# Reading a Helical Interface, One Side Chain at a Time

The target is a VOC family protein from the Terrabacteria group, and the sequence shown may be only one domain of it. The binder is a minibinder of 89 residues.

Target sequence: MANENRTPPPVRQLRLVVEAEDYDAAVTFYRDVLGLVEREVVHGEGDARITILEAGRATLELSNPAQVNYIDGVEADGQPSAKIRVAFEVEDSDGATRHLVEAGGTLIAGPRETPWRSLNSRLNGPAGLQITLFQELEPTESDPGAGTDERRATD

Starting design: MSEAERLARRHEEAIREARREMERERPDLERVLRLAGEAYRLFVALLRELKRLGGRASPEMRRRLDEAQEQAREVFKAYRALQAAAARQ

The predicted pose of the binder on its target:
């Protein structure tokens, strides 16, 4: 019997809850253009509505100011991060970037390869979200240290 | 013709053209994406125009807004399916 000796974690789920002033536009952008899967639409009293979208697995990444400055240089030509960014892993960063820009997302920085072999772009989307799109690239066969101590930043 | 009506007509036209392209034997997926993106931008413009009008917005225009959102959903879903099929070849 395979056995993990760890205490069950006290936190079981992260949910990012965002106010979207242009609710219908935001839902269409993230669900229909980006392609997040609709899990549930909930109607409250009056005009209250929530659309819950599946976004795969989620992590909380905390970066100190030095890390933020570093990632802004790599990913956005030094343009500043919002206080909170959301990073979506996609199969095709070039394509997804084109899709979101065509839908009216604001391009901050186009796709570029990071030192940790990820193809990253940065955009502003509806609901005030600054977005990173990233696509993990295959490690090279000639690098015996693929997956070395150099850590991925967010994205 | 009101601005809202003009936006709604342009949106509907973009949607019709995107659907027509997707039904061709060899759809131009880049053209479909451009038309779908235009339709989304027109939908957002229509949404903002109706907010600006407030209570002066007709029930008919509100229905066309709801339809525009659903049409965008359907077109992008179909586009992704076609793109995925093309990538497998």
């Amino acid at each position: 019997m395979a056995n993990e000796n760890r205490t069950p974690p006290p936190v079981r789920q992260l949910r990012l809850v965002v106010e979207a002033e242009d609710y219908d536009a935001a839902v269409t952008f993230y669900r229909d253009v980006l392609g997040l899967v609709e899990r549930e639409v909930v109607h409250g009293e009056g005009d209250a509505r929530i659309t819950i979208l599946e976004a795969g697995r989620a992590t909380l990444e905390l970066s100190n100011p030095a890390q933020v400055n570093y990632i802004d240089g790599v990913e956005a030509d030094g343009q500043p991060s919002a206080k909170i960014r959301v990073a979506f892993e996609v199969e095709d960063s070039d394509g997804a970037t084109r899709h979101l820009v065509e839908a009216g997302g604001t391009l901050i920085a186009g796709p570029r390869e990071t030192p940790w072999r990820s193809l990253n772009s940065r955009l502003n989307g509806p609901a005030g979200l600054q977005i990173t799109l990233f696509q993990e690239l295959e490690p090279t066969e000639s690098d015996p240290g693929a997956g070395t101590d150099e850590r991925r930043a967010t994205d | 013709m009101s601005e809202a009506e003009r936006l709604a007509r342009r949106h509907e036209e973009a949607i019709r053209e995107a659907r027509r392209e997707m039904e061709r034997e060899r759809p131009d997926l880049e053209r479909v994406l451009r038309l779908a993106g235009e339709a989304y931008r027109l939908f957002v413009a229509l949404l903002r125009e109706l907010k600006r009008l407030g209570g002066r917005a007709s029930p008919e225009m509100r229905r066309r807004l709801d339809e525009a959102q659903e049409q965008a959903r359907e077109v992008f879903k179909a586009y992704r399916a076609l793109q995925a099929a093309a990538a497998r070849q």

Nothing here was tested at the bench: the structures are computed, and so is every effect on binding.

## How the starting design sits

Helices 2 and 3 of the binder lie against two helices of the target and the loops beside them. From binder helix 2, L33 packs against target H99 and E102, while Y40 reaches target A25, T28, F29 and A103. Farther along, F43, V44 and L47 cover target D24, A25 and T28, and R48 and K51 pair with the acidic loop residue D22. From binder helix 3, Q69 bonds near target D24 and T28, R73 meets R31, D32 and E38, F76 rests on D32 and V33, and Y79 touches H99.

Each candidate is built on the parent sequence, meaning the best design so far. The parent changes only where the text says so.

## Helix 2: L33 and Y40

The first candidate carries L33E. In the parent, L33 packs on target H99 and E102. The mutation makes the design far less likely to bind, by the model, and E33 has no reliable placement from which to read contacts. A likely reason is charge: glutamate would bring a second negative group close to E102.

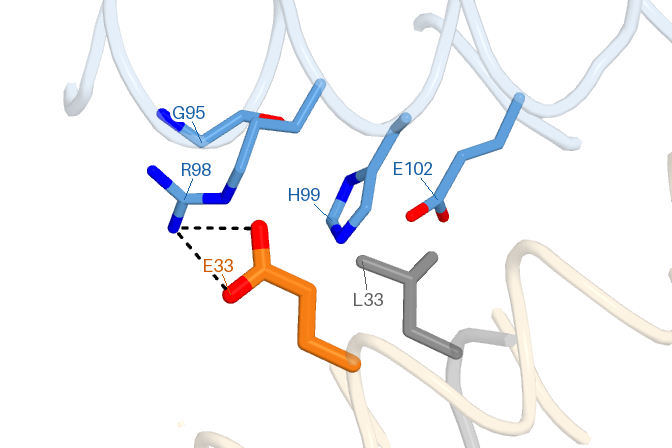
L33E on the binder, with the old side chain in gray, the new one in orange and target residues G95, R98, H99 and E102 in blue. Here and below, any dashes link polar atoms that lie close in one sampled model; the discussion ignores those that don't recur across predictions.

The next candidate combines F43Y + F76W. F43, on helix 2, packs on target D24 and T28; F76, on helix 3, packs on D32 and V33. Together the mutations are expected to make next to no difference, so the parent stays. Y43 now touches A25 instead, and W76 keeps its old contacts and adds H99. Binder R41 gains contact with target G104, but Q69 loses its hydrogen bond to the backbone of D24. Gains and losses may offset each other, though the pair cannot show what either mutation does alone.

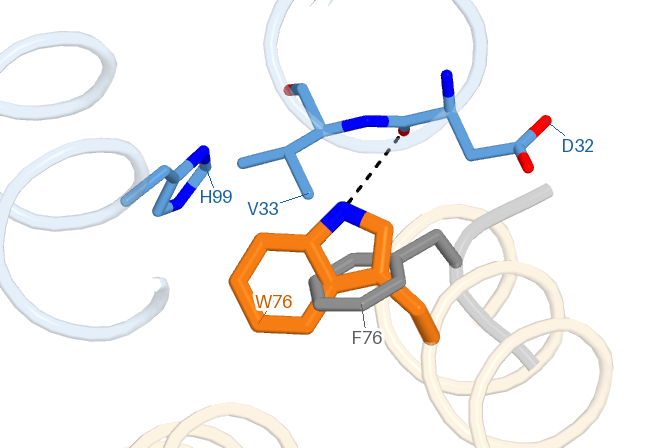
F76W on the binder, beside target residues D32, V33 and H99.

Y40W swaps one aromatic residue for another. Y40 sits mid-helix, hydrogen-bonded to the backbone of target A25 and packed on T28, F29 and A103. The change is expected to hurt badly, and the model offers no dependable position for W40. Tryptophan is larger and lacks tyrosine's hydroxyl, so either difference could matter.

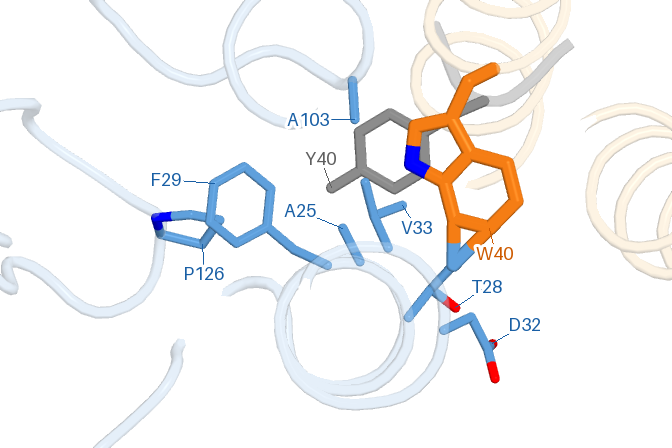
Y40W on the binder, with target residues A25, T28, F29, D32, V33, A103 and P126.

Y40T tries the reverse trade at the same site, keeping a hydroxyl but giving up the ring that packs on T28, F29 and A103. This candidate, too, is far less likely to bind, by the model, and its interface cannot be read with confidence. Threonine is probably too small to fill the space that tyrosine occupies.

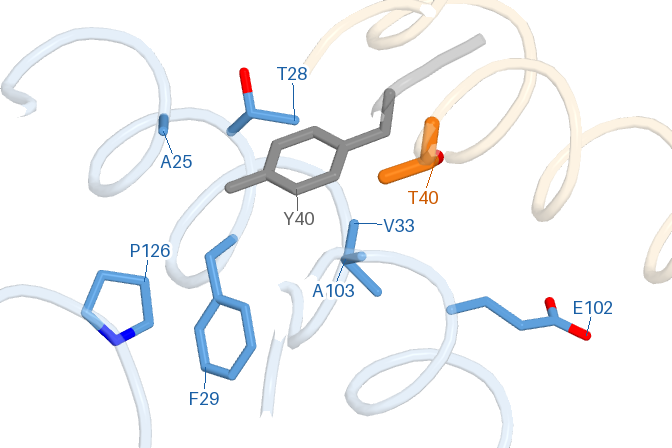
Y40T on the binder, with target residues A25, T28, F29, V33, E102, A103 and P126.

## Across both helices: Q69, Y40 and V44

Q69Y moves to helix 3. The glutamine's side chain hydrogen-bonds to the backbone of target D24 and to T28. With tyrosine there, the candidate is less likely to bind, by the model. Y69 bonds to target R31 instead, and both original bonds are gone. One new polar contact apparently does not make up for the two lost.

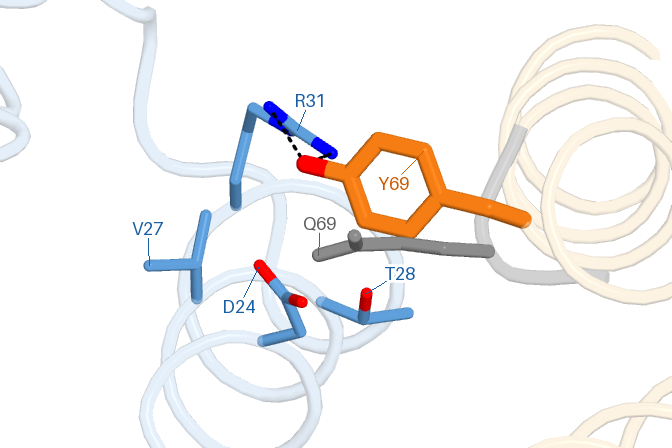
Q69Y on the binder, with target residues D24, V27, T28 and R31.

Y40V + R73D changes both helices. Y40 has the contacts described above; R73 forms a salt bridge with target E38 and packs on R31 and D32, despite the like charge of R31. The pair is expected to hurt severely, and neither new residue is placed reliably. Valine removes the ring and hydroxyl, while aspartate reverses the charge facing E38. Either could contribute, and this candidate does not separate them.

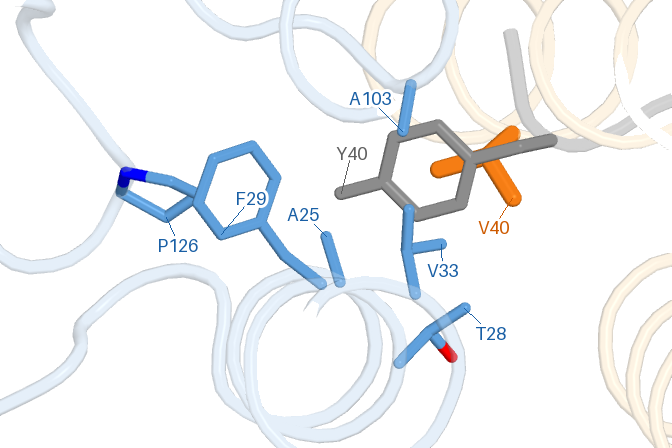
Y40V on the binder, with target residues A25, T28, F29, V33, A103 and P126.

V44L is a modest change on paper. V44, one helical turn after Y40, packs on target A25. Even so, the predicted loss is large, and no trustworthy pose remains. Leucine is slightly bigger than valine, so the space beside A25 may be too tight for it, although the missing pose leaves this unconfirmed.

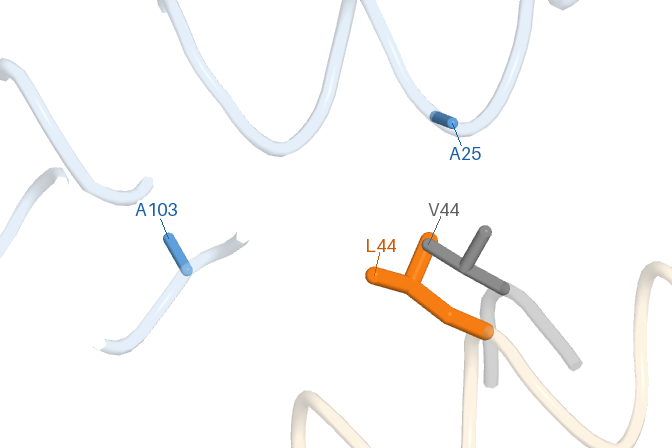
V44L on the binder, with target residues A25 and A103.

R34D + Q69N pairs a helix 2 residue that only grazes target E102 with the glutamine that bonds to D24 and T28. By the model, this candidate is much less likely to bind, and the positions of D34 and N69 are uncertain. Aspartate near E102 adds like charge and asparagine has a shorter reach, but the result cannot be assigned to either one.

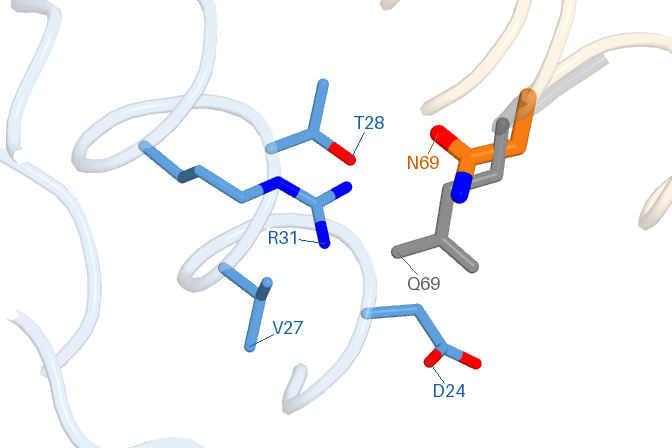
Q69N laid onto the earlier design's pose, with target residues D24, V27, T28 and R31.

Q69S shortens the same side chain further. Recall that Q69 bonds to both the D24 backbone and T28. The mutation is expected to hurt, plainly but not drastically. S69 only just comes near T28, and binder K51 loses its contacts with target E21 and D22. Serine is probably too short to make the bonds glutamine makes.

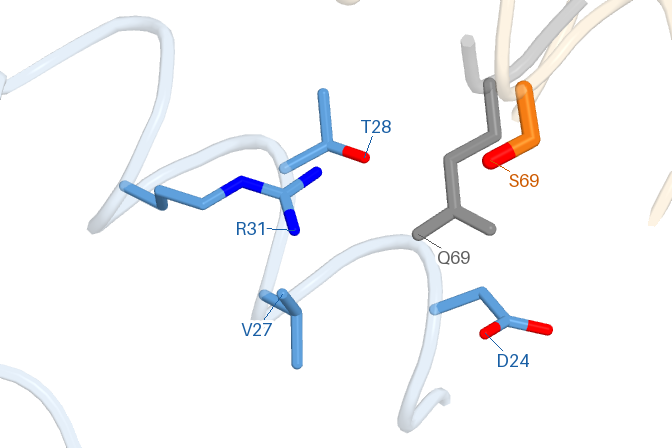
Q69S on the binder, with target residues D24, V27, T28 and R31.

## The charged edge: R48 and R73

R48H + R73K tests two arginines. R48 forms a salt bridge with target D22; R73 forms one with E38 and packs on R31 and D32. The candidate is less likely to bind, by the model. H48 keeps a hydrogen bond to D22, while K73 still packs on R31 and D32 but no longer pairs with E38. Binder L47 also loses A25. Weaker charge pairing is a reasonable explanation, with the two mutations' shares unknown.

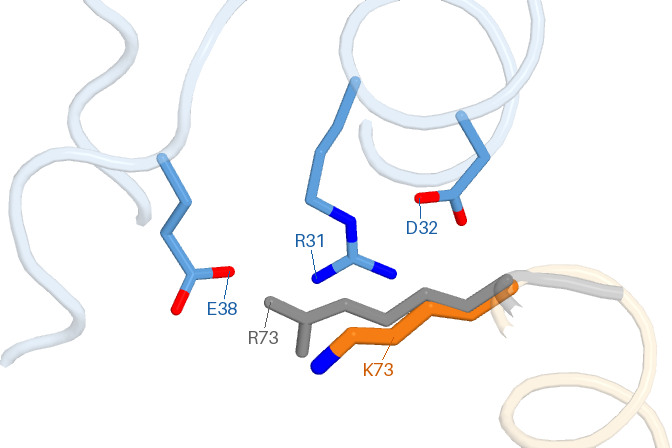
R73K on the binder, with target residues R31, D32 and E38.

## Along helix 3: positions 65, 72 and 76

L65A + A72L stays within helix 3. L65 has no steady contact with the target, and A72 comes only marginally close to T28. This candidate is far more likely to bind, by the model, and becomes the new parent sequence. A65 still makes no steady contact, whereas L72 packs on T28. The larger greasy side chain may help there, but the contacts cannot say what L65A contributes.

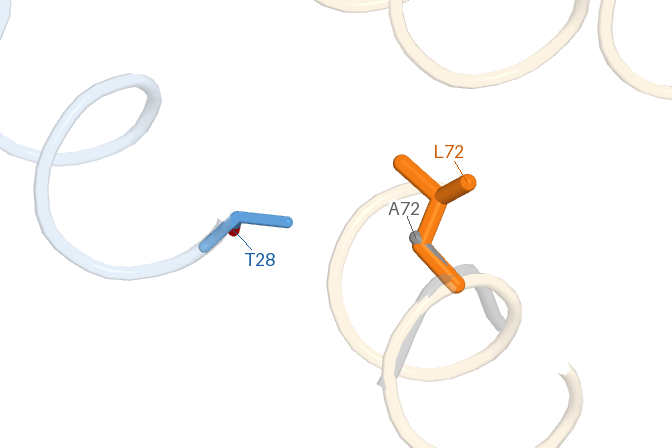
A72L on the binder, beside target residue T28.

L72D puts a charge at the position that now packs on T28. It is expected to hurt, so the leucine stays. D72 hardly reaches T28, although binder R41 picks up contact with target G104. A small, charged side chain is a poor substitute for leucine's greasy surface.

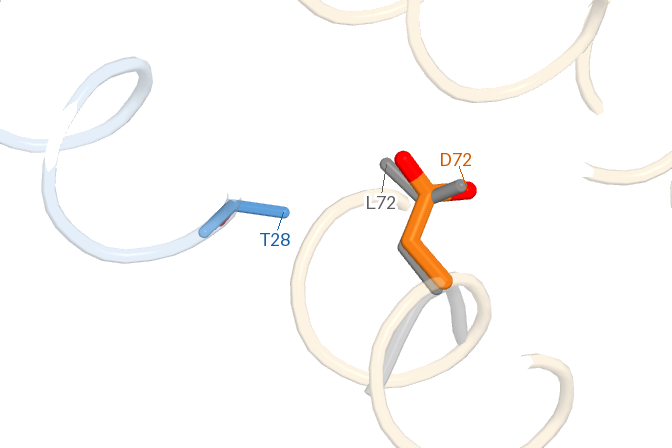
L72D on the binder, beside target residue T28.

F76W returns, this time alone and on the newer parent. F76 packs on target D32 and V33. The mutation is expected to help, and the parent sequence now carries W76. The tryptophan keeps both contacts and adds H99; R41 gains G104, while F43 gives up T28. The broader aromatic surface is a likely reason. The earlier pairing with F43Y showed no such gain, but its background also differed, so F43Y cannot simply be blamed.

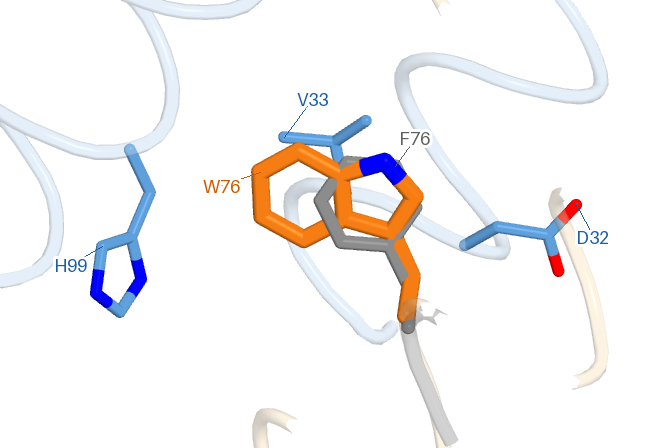
F76W on the binder, with target residues D32, V33 and H99.

W76N + Y79N removes two neighboring rings. W76 packs on D32, V33 and H99, and Y79 both packs on and hydrogen-bonds to H99. The pair is less likely to bind, by the model. N76 still touches all three residues and bonds to H99, while N79 keeps its bond but loses its packing. R41 also loses G104, and F43 regains T28. Less aromatic surface may be the cost, though the contact list alone explains it only partly.

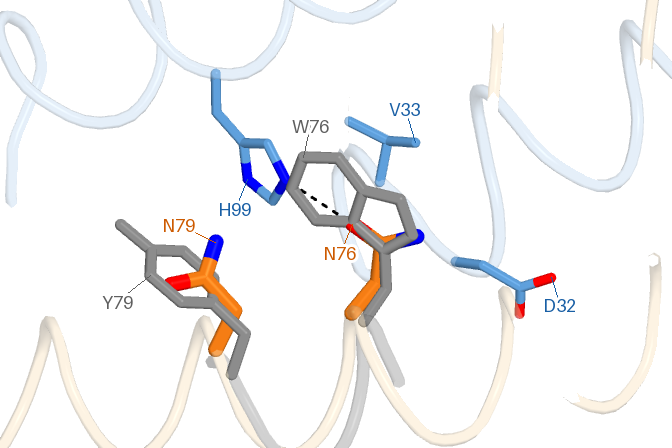
W76N and Y79N on the binder, with target residues D32, V33 and H99.

## Returning to Q69, Y40 and the helix 3 face

Q69N now appears by itself. In this parent, Q69 bonds to the D24 backbone and to T28, and also packs on D24. The mutation is expected to hurt severely. N69 keeps the T28 bond but loses both contacts with D24. Asparagine is one carbon shorter, which probably costs it that reach.

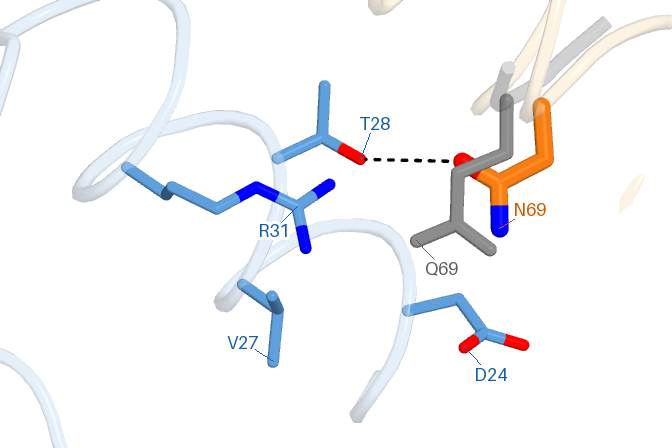
Q69N on the binder, with target residues D24, V27, T28 and R31.

Y40D + F43H alters two helix 2 aromatics: Y40, with its contacts to A25, T28, F29 and A103, and F43, which packs on D24. The candidate is far less likely to bind, by the model, and has no pose firm enough to interpret. Aspartate cannot replace tyrosine's ring, but the part played by F43H remains unknown.

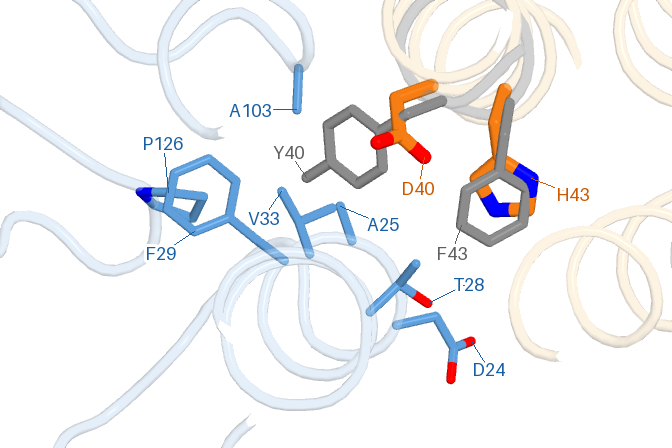
Y40D and F43H laid onto the earlier design's pose, with target residues D24, A25, T28, F29, V33, A103 and P126.

L72A + W76F trims both helix 3 positions. L72 packs on T28, and W76 on D32, V33 and H99. Together the mutations are expected to hurt badly. A72 scarcely meets T28, and F76 loses H99; F43 regains T28, but K51 loses its salt bridge with D22. Reduced greasy and aromatic surface fits the result, without dividing the blame.

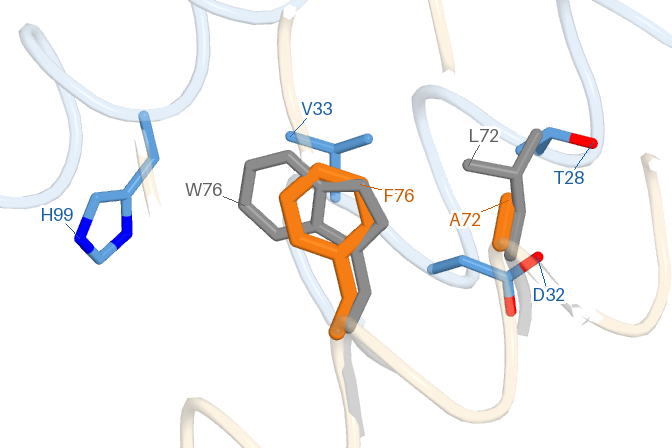
L72A and W76F on the binder, with target residues T28, D32, V33 and H99.

The overall best is therefore the starting design with L65A, A72L and F76W, predicted to be far more likely to bind than the start.

Final design: MSEAERLARRHEEAIREARREMERERPDLERVLRLAGEAYRLFVALLRELKRLGGRASPEMRRRADEAQEQLREVWKAYRALQAAAARQ

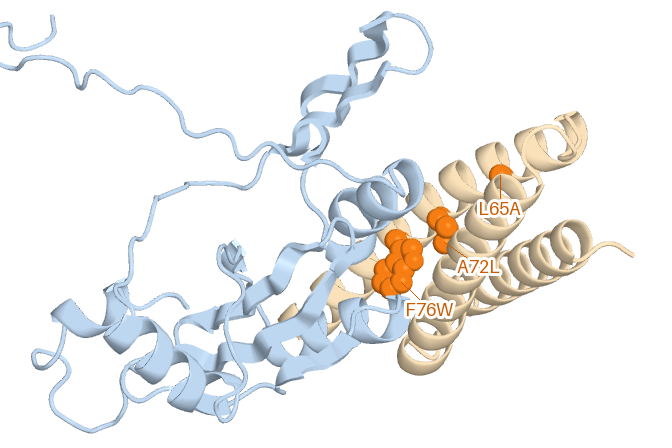
The whole complex, with the target in pale blue, the binder in pale orange and the side chains that differ from the start as orange spheres.

## What this target wants from a binder

The predictions favor tyrosine at position 40, where a ring and a hydroxyl meet A25, T28, F29 and A103; tryptophan and threonine each fail there alone. Near H99 and E102, they favor greasy L33 over a negative charge, and beside A25 they favor V44 over the larger leucine.

At position 69, glutamine does better than tyrosine, serine or asparagine. All three lose the bond to the D24 backbone, yet the F43Y + F76W candidate lost it too without a clear penalty, so that bond cannot be the whole story.

Across from T28, leucine at 72 is favored over aspartate, and probably over alanine, though alanine was only compared alongside other changes. Beside D32, V33 and H99, a broad aromatic at 76 is favored, with tryptophan ahead of phenylalanine. Arginines at 48 and 73 suit the acidic D22 and E38, but their separate value is unproven. What to avoid is negative charge near E102, and small or charged replacements where the target offers a surface to pack against.